# Fitting a nanobody to a DUF1416 protein

The surface this nanobody covers is a patch of β-strands with an exposed phenylalanine, surrounded by small side chains and bordered by loops that carry charged residues. It belongs to a DUF1416 domain-containing protein from an Actinomycetes bacterium.

Target sequence: MCGANPERTQTGDYAITGTVAVDGVRRPGAYVRLLDKDGEFVAESPTSREGSFAFFAAPGDWTVRLILPTGSIDRRTVLTEKGGASVEFAV

Starting nanobody sequence: QVQLQESGGGLVQPGGSLRLSCAASGLIDDVNYMSWYRQAPGKERELVATTNLEVDFTQYADSVKGRFTISRDNAKNTVSLQMNSLKPEDTAVYYCNLLSLIGGKPYFYWGQGTQVTVSS

Backbone model:
Amino acid sequence: MCGANPERTQTGDYAITGTVAVDGVRRPGAYVRLLDKDGEFVAESPTSREGSFAFFAAPGDWTVRLILPTGSIDRRTVLTEKGGASVEFAV
Amino acid sequence: QVQLQESGGGLVQPGGSLRLSCAASGLIDDVNYMSWYRQAPGKERELVATTNLEVDFTQYADSVKGRFTISRDNAKNTVSLQMNSLKPEDTAVYYCNLLSLIGGKPYFYWGQGTQVTVSS
Repeated sequence: MCGANPERTQTGDYAITGTVAVDGVRRPGAYVRLLDKDGEFVAESPTSREGSFAFFAAPGDWTVRLILPTGSIDRRTVLTEKGGASVEFAV
Repeated sequence: QVQLQESGGGLVQPGGSLRLSCAASGLIDDVNYMSWYRQAPGKERELVATTNLEVDFTQYADSVKGRFTISRDNAKNTVSLQMNSLKPEDTAVYYCNLLSLIGGKPYFYWGQGTQVTVSS
């Protein structure tokens, strides 16, 4: 892993990352939404290869919503000053 | 080794336009997001815009929506930020950022920054 710096402390290095697996299989092309602390829509993304996604946000309380034909699933997370929050969906 | 090179900064009057460019080299063939951040004097660095190099995804700060547009040229691993209707509050150093998800794990890389000054 060239160029990586795992101990970054600078403001602005914040992402909420995660993956989506359905029946044990990573699912590309699923849709996830980022909602703020008041439940308001911020952003939406399809998952990439290996079912992964990222949203860029300031520290705070966030909700990631997975949208499936069968309904939606919410995961709450807290993004801190250390950066990075990970949200996993195994459905 | 991943490297990011920004260009296109400068001095412009309010209401003017600038186009920033960021070229990435040494990318690992994995999931990559390229972003612009900015930092004004006395302020924390903030996200301006981001895009994914493979899937259709963009994110913009509320303060720039409708005025700034991020675009990509995936053949060259290059992103551009078109900045229209510039205001003095847009004055900042603008940084290119790469987020690589390698095995699902995030790695951040930063450019050196380019100065944008909006002043009459």

Residues are numbered sequentially along each chain, without an antibody numbering scheme, and belong to the binder unless labelled as the target's. Every structure here, and every gain, loss or neutral result, is computed rather than measured.

At the start, Tyr33, Leu47, Thr50, Gln59 and Leu99 gather around target Phe56, while Phe57 lies against target Glu44, Ser45 and Phe55. Asp29 and Glu54 form salt bridges with target Arg49, and Arg45 pairs with target Asp13. Each candidate is made from, and compared with, the working design, meaning the best one so far.

## The binder loops over the strands

Pro106Val makes predicted affinity fall sharply. In CDR3, Pro106 only grazes target Thr17, yet with valine the binder cannot be placed reliably. So faint a contact does not explain the loss, and proline stays.

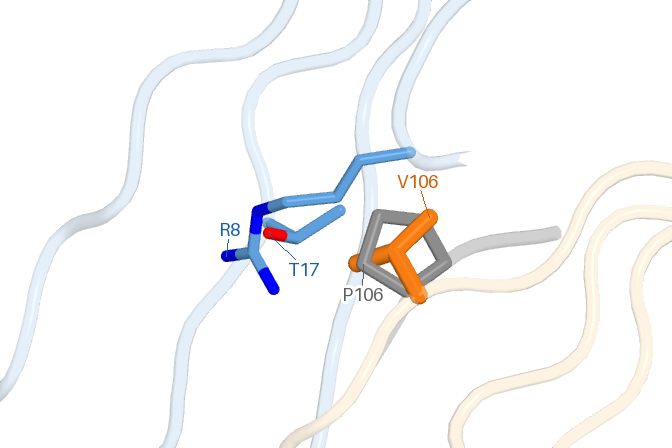
Pro106Val near target Arg8 and Thr17, with the old side chain gray, the new one orange and target residues blue. The close-ups each come from a single predicted structure, whose polar contacts are dashed; the text goes by what most predictions agree on, which may be fewer bonds.

With Val55Thr + Phe57Arg + Leu99Tyr, the modelled interface deteriorates severely. Val55 rests on target Pro46 and Ser48, Phe57 on the strands, and Leu99 on target Phe56. Their replacements are all more polar, which may undermine this packing, but no dependable pose emerges and no single change can be blamed.

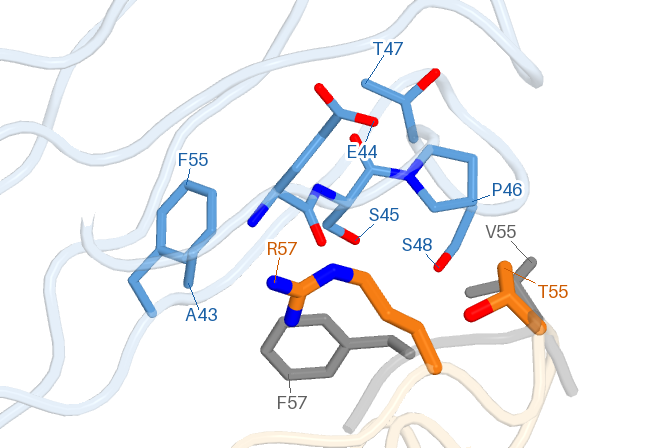
Phe57Arg and Val55Thr, laid onto the earlier design's pose, beside target residues Ala43 to Ser48 and Phe55.

Tyr107Lys + Tyr109Phe leaves predicted affinity about level. Neither CDR3 position holds a lasting contact before or after, which may explain the tolerance. Pro106 settles against target Thr17, but the starting sequence remains the working design.

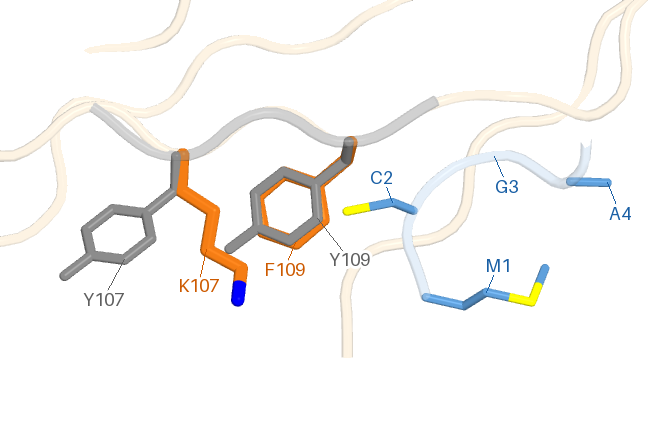
Tyr107Lys and Tyr109Phe with target residues Met1 to Ala4.

Tyr33Arg is computed to be strongly unfavorable. In CDR1, Tyr33 hydrogen-bonds to the backbone of target Ala54 and lies against target Ala54 and Phe56. The arginine variant finds no convincing placement, perhaps because a flexible, charged chain is a poor substitute for a ring on this nonpolar patch.

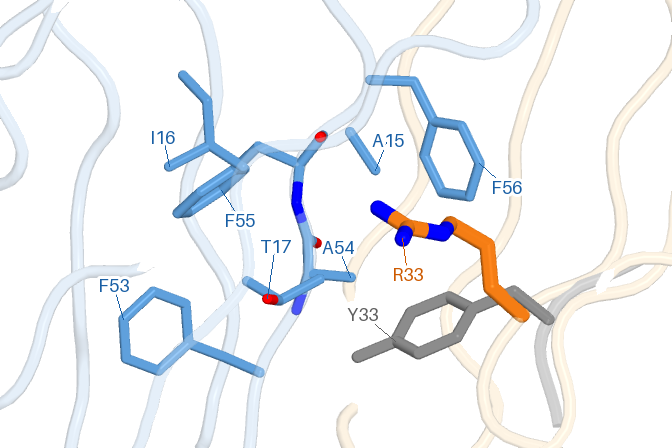
Tyr33Arg, superimposed on the earlier design's pose, near target Phe53, Ala54 and Phe56.

Predicted affinity falls steeply with Tyr33Phe + Ser35Arg. Phe33 keeps the ring contacts but lacks the hydroxyl that bonds to the target backbone. Where Ser35 only skims target Phe56, Arg35 presses against it and forms a salt bridge with target Asp13. The binder shifts, gaining hydrogen bonds through Tyr37 and Glu54 while Asn52 and Val55 lose hold of target Ser48. Either change could be responsible, and neither is kept.

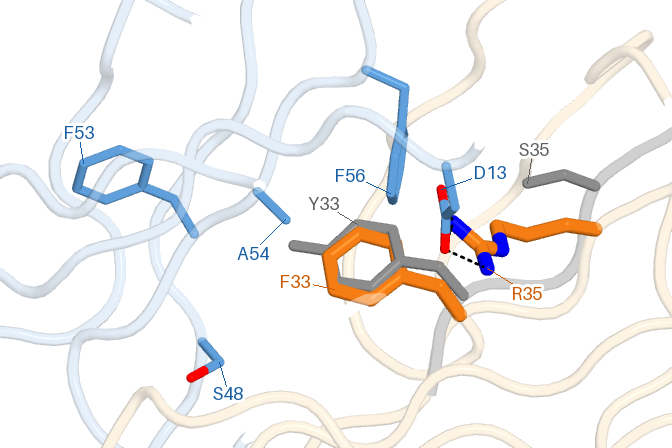
Tyr33Phe and Ser35Arg with target Asp13, Ser48, Ala54 and Phe56.

## The target's Arg49 loop and Thr17 strand

For Asp29Leu + Glu54Asp, the modelled interface deteriorates. Leu29 trades the salt bridge to target Arg49 for a hydrogen bond from its own backbone, while the shorter Asp54 retains its salt bridge. Asn52 and Val55 again part from target Ser48. Reduced charge pairing may contribute to the loss, and the working design is unchanged.

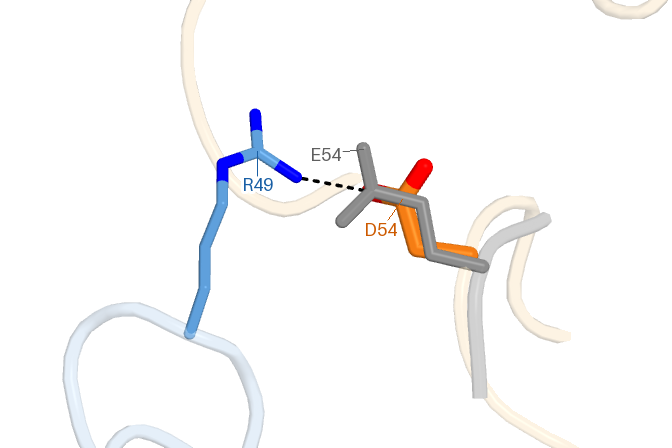
Glu54Asp beside target Arg49.

Asp30Gly + Leu99Phe + Pro106Arg makes predicted affinity rise. Gly30 removes a negative charge close to target Glu50. In a shifted pose, Phe99 reaches beyond target Phe56 to target Ala15, Thr17 and Ala54. Arg106 lies along target Thr17 and Gly84, hydrogen-bonding to that threonine and to the backbone of target Ala85. Each change could plausibly help, and all three enter the working design.

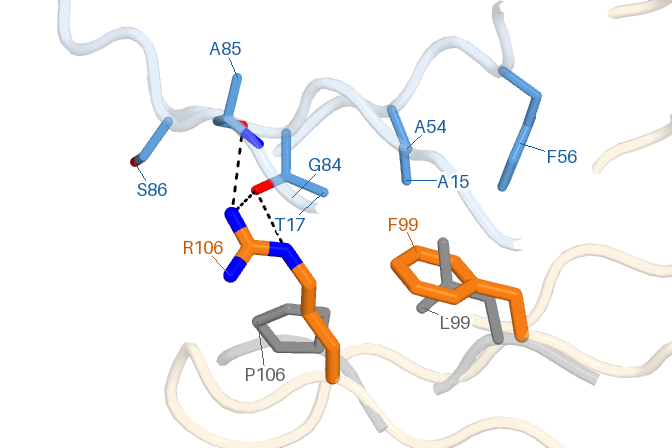
Leu99Phe and Pro106Arg among target Ala15, Thr17, Ala54, Phe56, Gly84 and Ala85.

The reversal Arg106Pro is computed to be unfavorable. Proline holds none of the arginine's contacts with target Thr17, Gly84 and Ala85. Because this candidate isolates one position, it shows that Arg106 contributes in its own right, probably through its reach and its hydrogen-bond donors. Arginine stays.

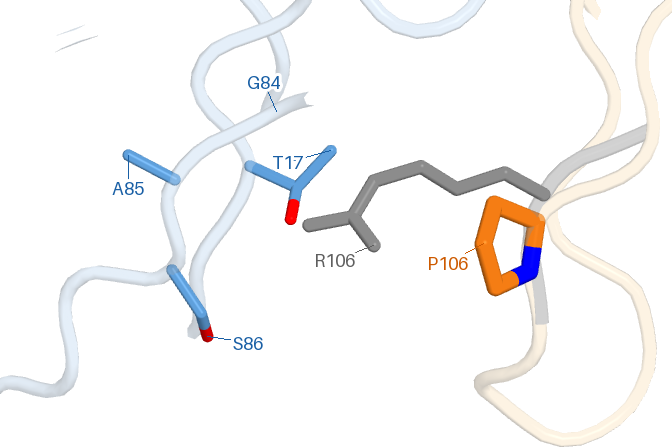
Arg106Pro with target Thr17, Gly84, Ala85 and Ser86.

Tyr109Phe alone is computed to be neutral. In the current pose Tyr109 touches target Pro6, whereas phenylalanine has no persistent partner. That peripheral contact seems to matter little, and tyrosine is retained.

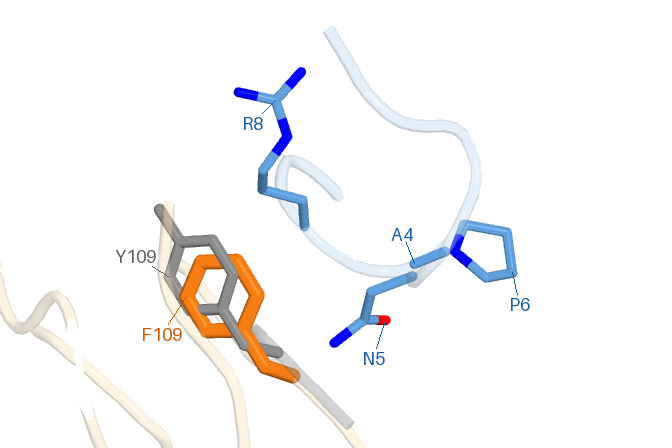
Tyr109Phe near target Ala4, Asn5, Pro6 and Arg8.

## Around target Ser52 and Phe56

With Val31Asp + Phe99Leu, the modelled interface improves. Val31 leans on target Ser48 and Arg49; Asp31 keeps the former contact and adds a hydrogen bond to target Ser52, whose hydroxyl suits a carboxylate. Leu99 returns to touching only target Phe56. Elsewhere, Tyr33 meets target Phe53 and Arg106 bonds to target Ser86. Both changes are carried forward. Their separate effects are unknown, but the broader packing of Phe99 appears dispensable here.

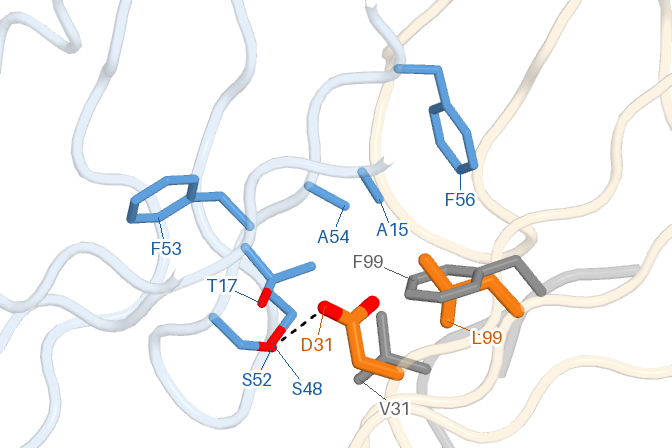
Val31Asp and Phe99Leu with target Ala15, Thr17, Ser48, Ser52 and Phe56.

Ser35Lys + Lys105Tyr makes predicted affinity fall. Like arginine earlier, Lys35 reaches target Phe56 and pairs with target Asp13, while position 105 stays out of steady contact. Tyr37 and Phe108 gain contacts, but Arg106 lifts off target Gly84. The salt bridge may not repay the cost of taking a charge out of water, though the two changes are not separated. Both are dropped.

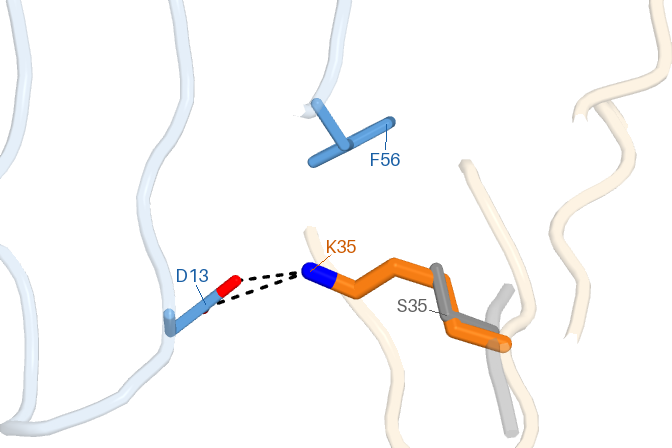
Ser35Lys beside target Asp13 and Phe56.

Under Phe57Trp, the modelled interface deteriorates badly. Phenylalanine fits against target Glu44, Ser45 and Phe55. Tryptophan instead covers target Ser45, Pro46 and Phe56 and hydrogen-bonds to the backbone of target Glu44, while Tyr33 loses target Phe53. The larger ring seems to sacrifice a fit that its new bond cannot replace.

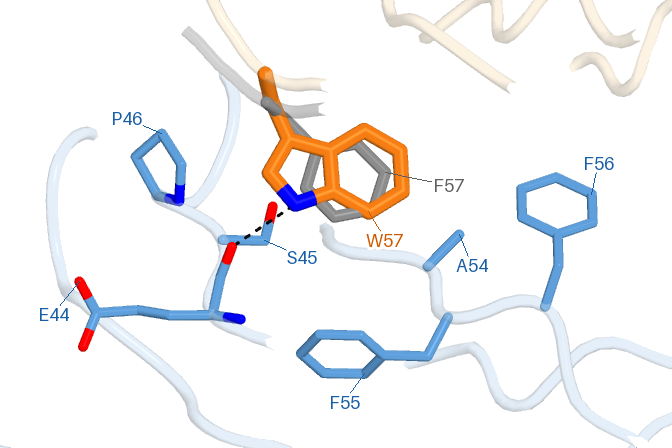
Phe57Trp among target Glu44, Ser45, Pro46, Phe55 and Phe56.

Predicted affinity holds roughly steady with Thr50Val. These similarly shaped side chains both rest against target Phe56, suggesting that the hydroxyl matters little at this CDR2 position. The working design keeps threonine.

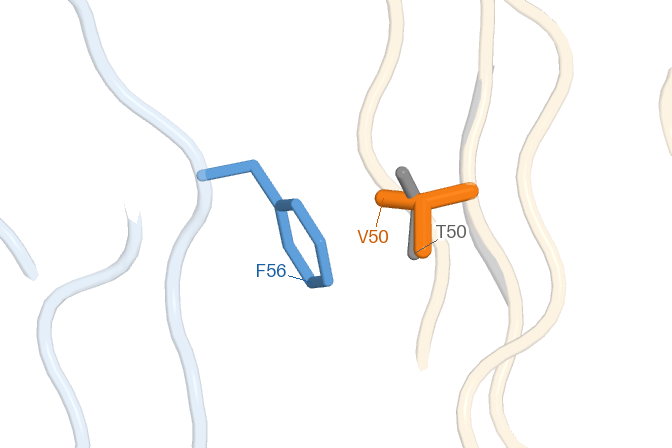
Thr50Val next to target Phe56.

Gly30Asp + Phe57Ala + Lys105Arg is computed to be unfavorable. Ala57 merely brushes target Ser45 and Pro46, and neither Asp30 nor Arg105 makes a stable contact. Despite new packing by Val55 and Trp110, the Asp29 salt bridge disappears, as do contacts from Asp31 to target Ser48 and from Tyr33 to target Phe53. Removing the ring is a likely cause, although the restored charge at position 30 may also matter. None is adopted.

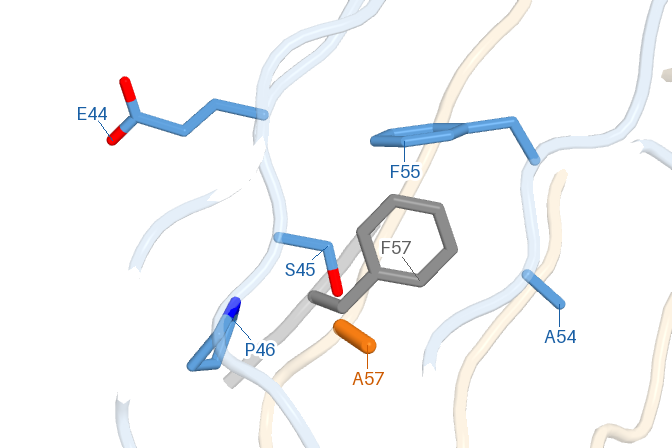
Phe57Ala with target Glu44, Ser45, Pro46 and Phe55.

## The target's Asp13 loop and neighboring strands

Predicted affinity falls a long way with Asp56Asn + Leu101Asp + Phe108Leu. Position 56 hardly meets target Pro46 in either form. Leu101 gives up its packing on target Thr17 for a carboxylate near target Glu50, a potentially repulsive pairing, and Leu108 touches target Gly12 instead of target Asp13. The binder moves, and Arg106 loses its contacts with target Gly84 and Ala85. The two CDR3 changes are the likelier causes, but all three are discarded.

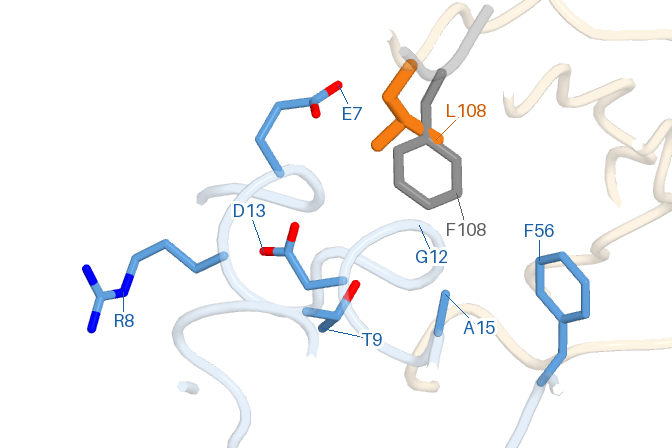
Phe108Leu near target Gly12, Asp13, Ala15 and Phe56.

Asp31His + Ser35Phe is computed to be highly unfavorable. His31 preserves the contacts with target Ser48 and Ser52, Phe35 lies against target Phe56, and Glu54 gains contacts with target Ser48 and Arg49. These contacts do not explain the result. Crowding at position 35 or the lost charge at 31 might, and the working design stands.

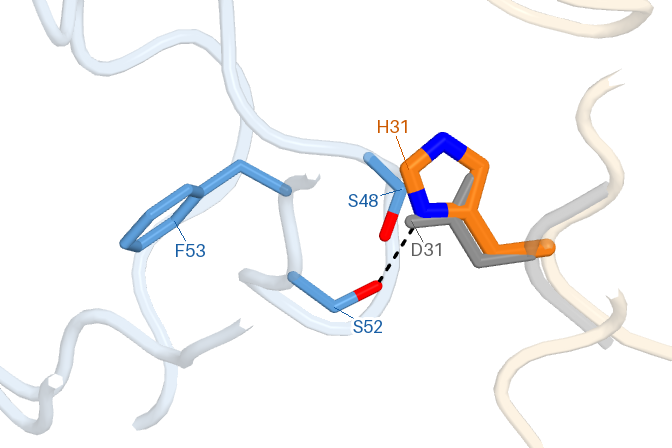
Asp31His beside target Ser48, Ser52 and Phe53.

With Phe108Trp, predicted affinity rises. Phe108 rests only on target Asp13, whereas tryptophan spreads across target Gly12, Asp13, Ala15, Phe56 and Gly83 and hydrogen-bonds to the backbone of target Gly83. Its own backbone bonds to target Thr9 and Gln10. As the pose adjusts, Tyr37 meets target Asp13, Leu101 meets target Ser52, and Arg106 also bonds to the backbone of target Gly83. The indole probably suits this site by combining a broad face with a hydrogen-bond donor. The change is kept.

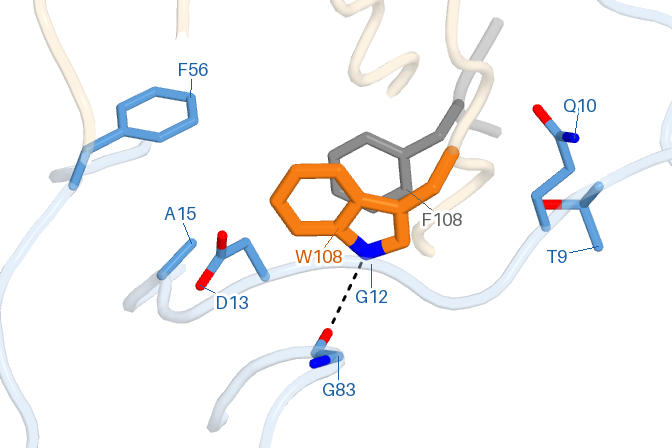
Phe108Trp among target Thr9, Gln10, Gly12, Asp13, Ala15, Phe56 and Gly83.

## The whole interface

The best design overall carries Asp30Gly + Val31Asp + Pro106Arg + Phe108Trp, with position 99 back at leucine. Its predicted affinity is far above that of the start, and its interface is modelled with confidence.

Final nanobody sequence: QVQLQESGGGLVQPGGSLRLSCAASGLIDGDNYMSWYRQAPGKERELVATTNLEVDFTQYADSVKGRFTISRDNAKNTVSLQMNSLKPEDTAVYYCNLLSLIGGKRYWYWGQGTQVTVSS

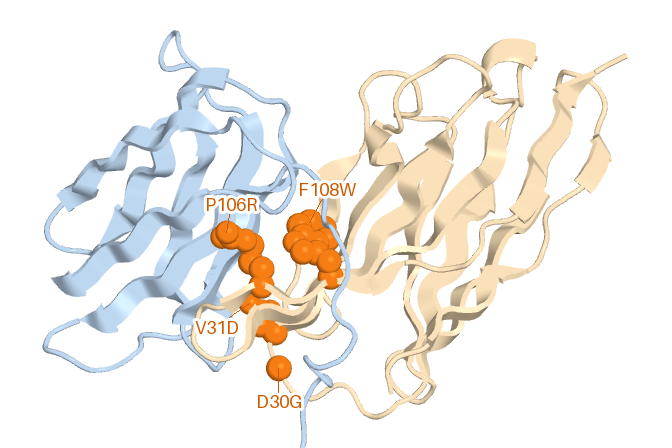
The final complex, with the target pale blue, the binder pale orange and side chains that differ from the start as orange spheres.

The predictions favor a binder that surrounds target Phe56 with Tyr33, Leu47, Gln59, Leu99 and either threonine or valine at position 50. Tyrosine at 33 supplies both a ring and a bond to the target backbone, and position 57 does best with phenylalanine among the residues tried. The clearest individual gains come from CDR3, where Arg106 and Trp108 combine packing with hydrogen bonds to the backbone around target Gly83.

Near target Arg49, the favored arrangement keeps the Glu54 salt bridge, places Asp31 by target Ser48 and Ser52, and leaves positions 30 and 101 free of acids that could face target Glu50, although this evidence comes from combined changes. Positions 107 and 109 appear tolerant in the backgrounds tested.

The predictions argue against arginine at 33, tryptophan at 57, and valine or proline at 106. They also favor keeping Ser35 small: every candidate that enlarges it, always alongside another change, fares worse, even when it adds a salt bridge.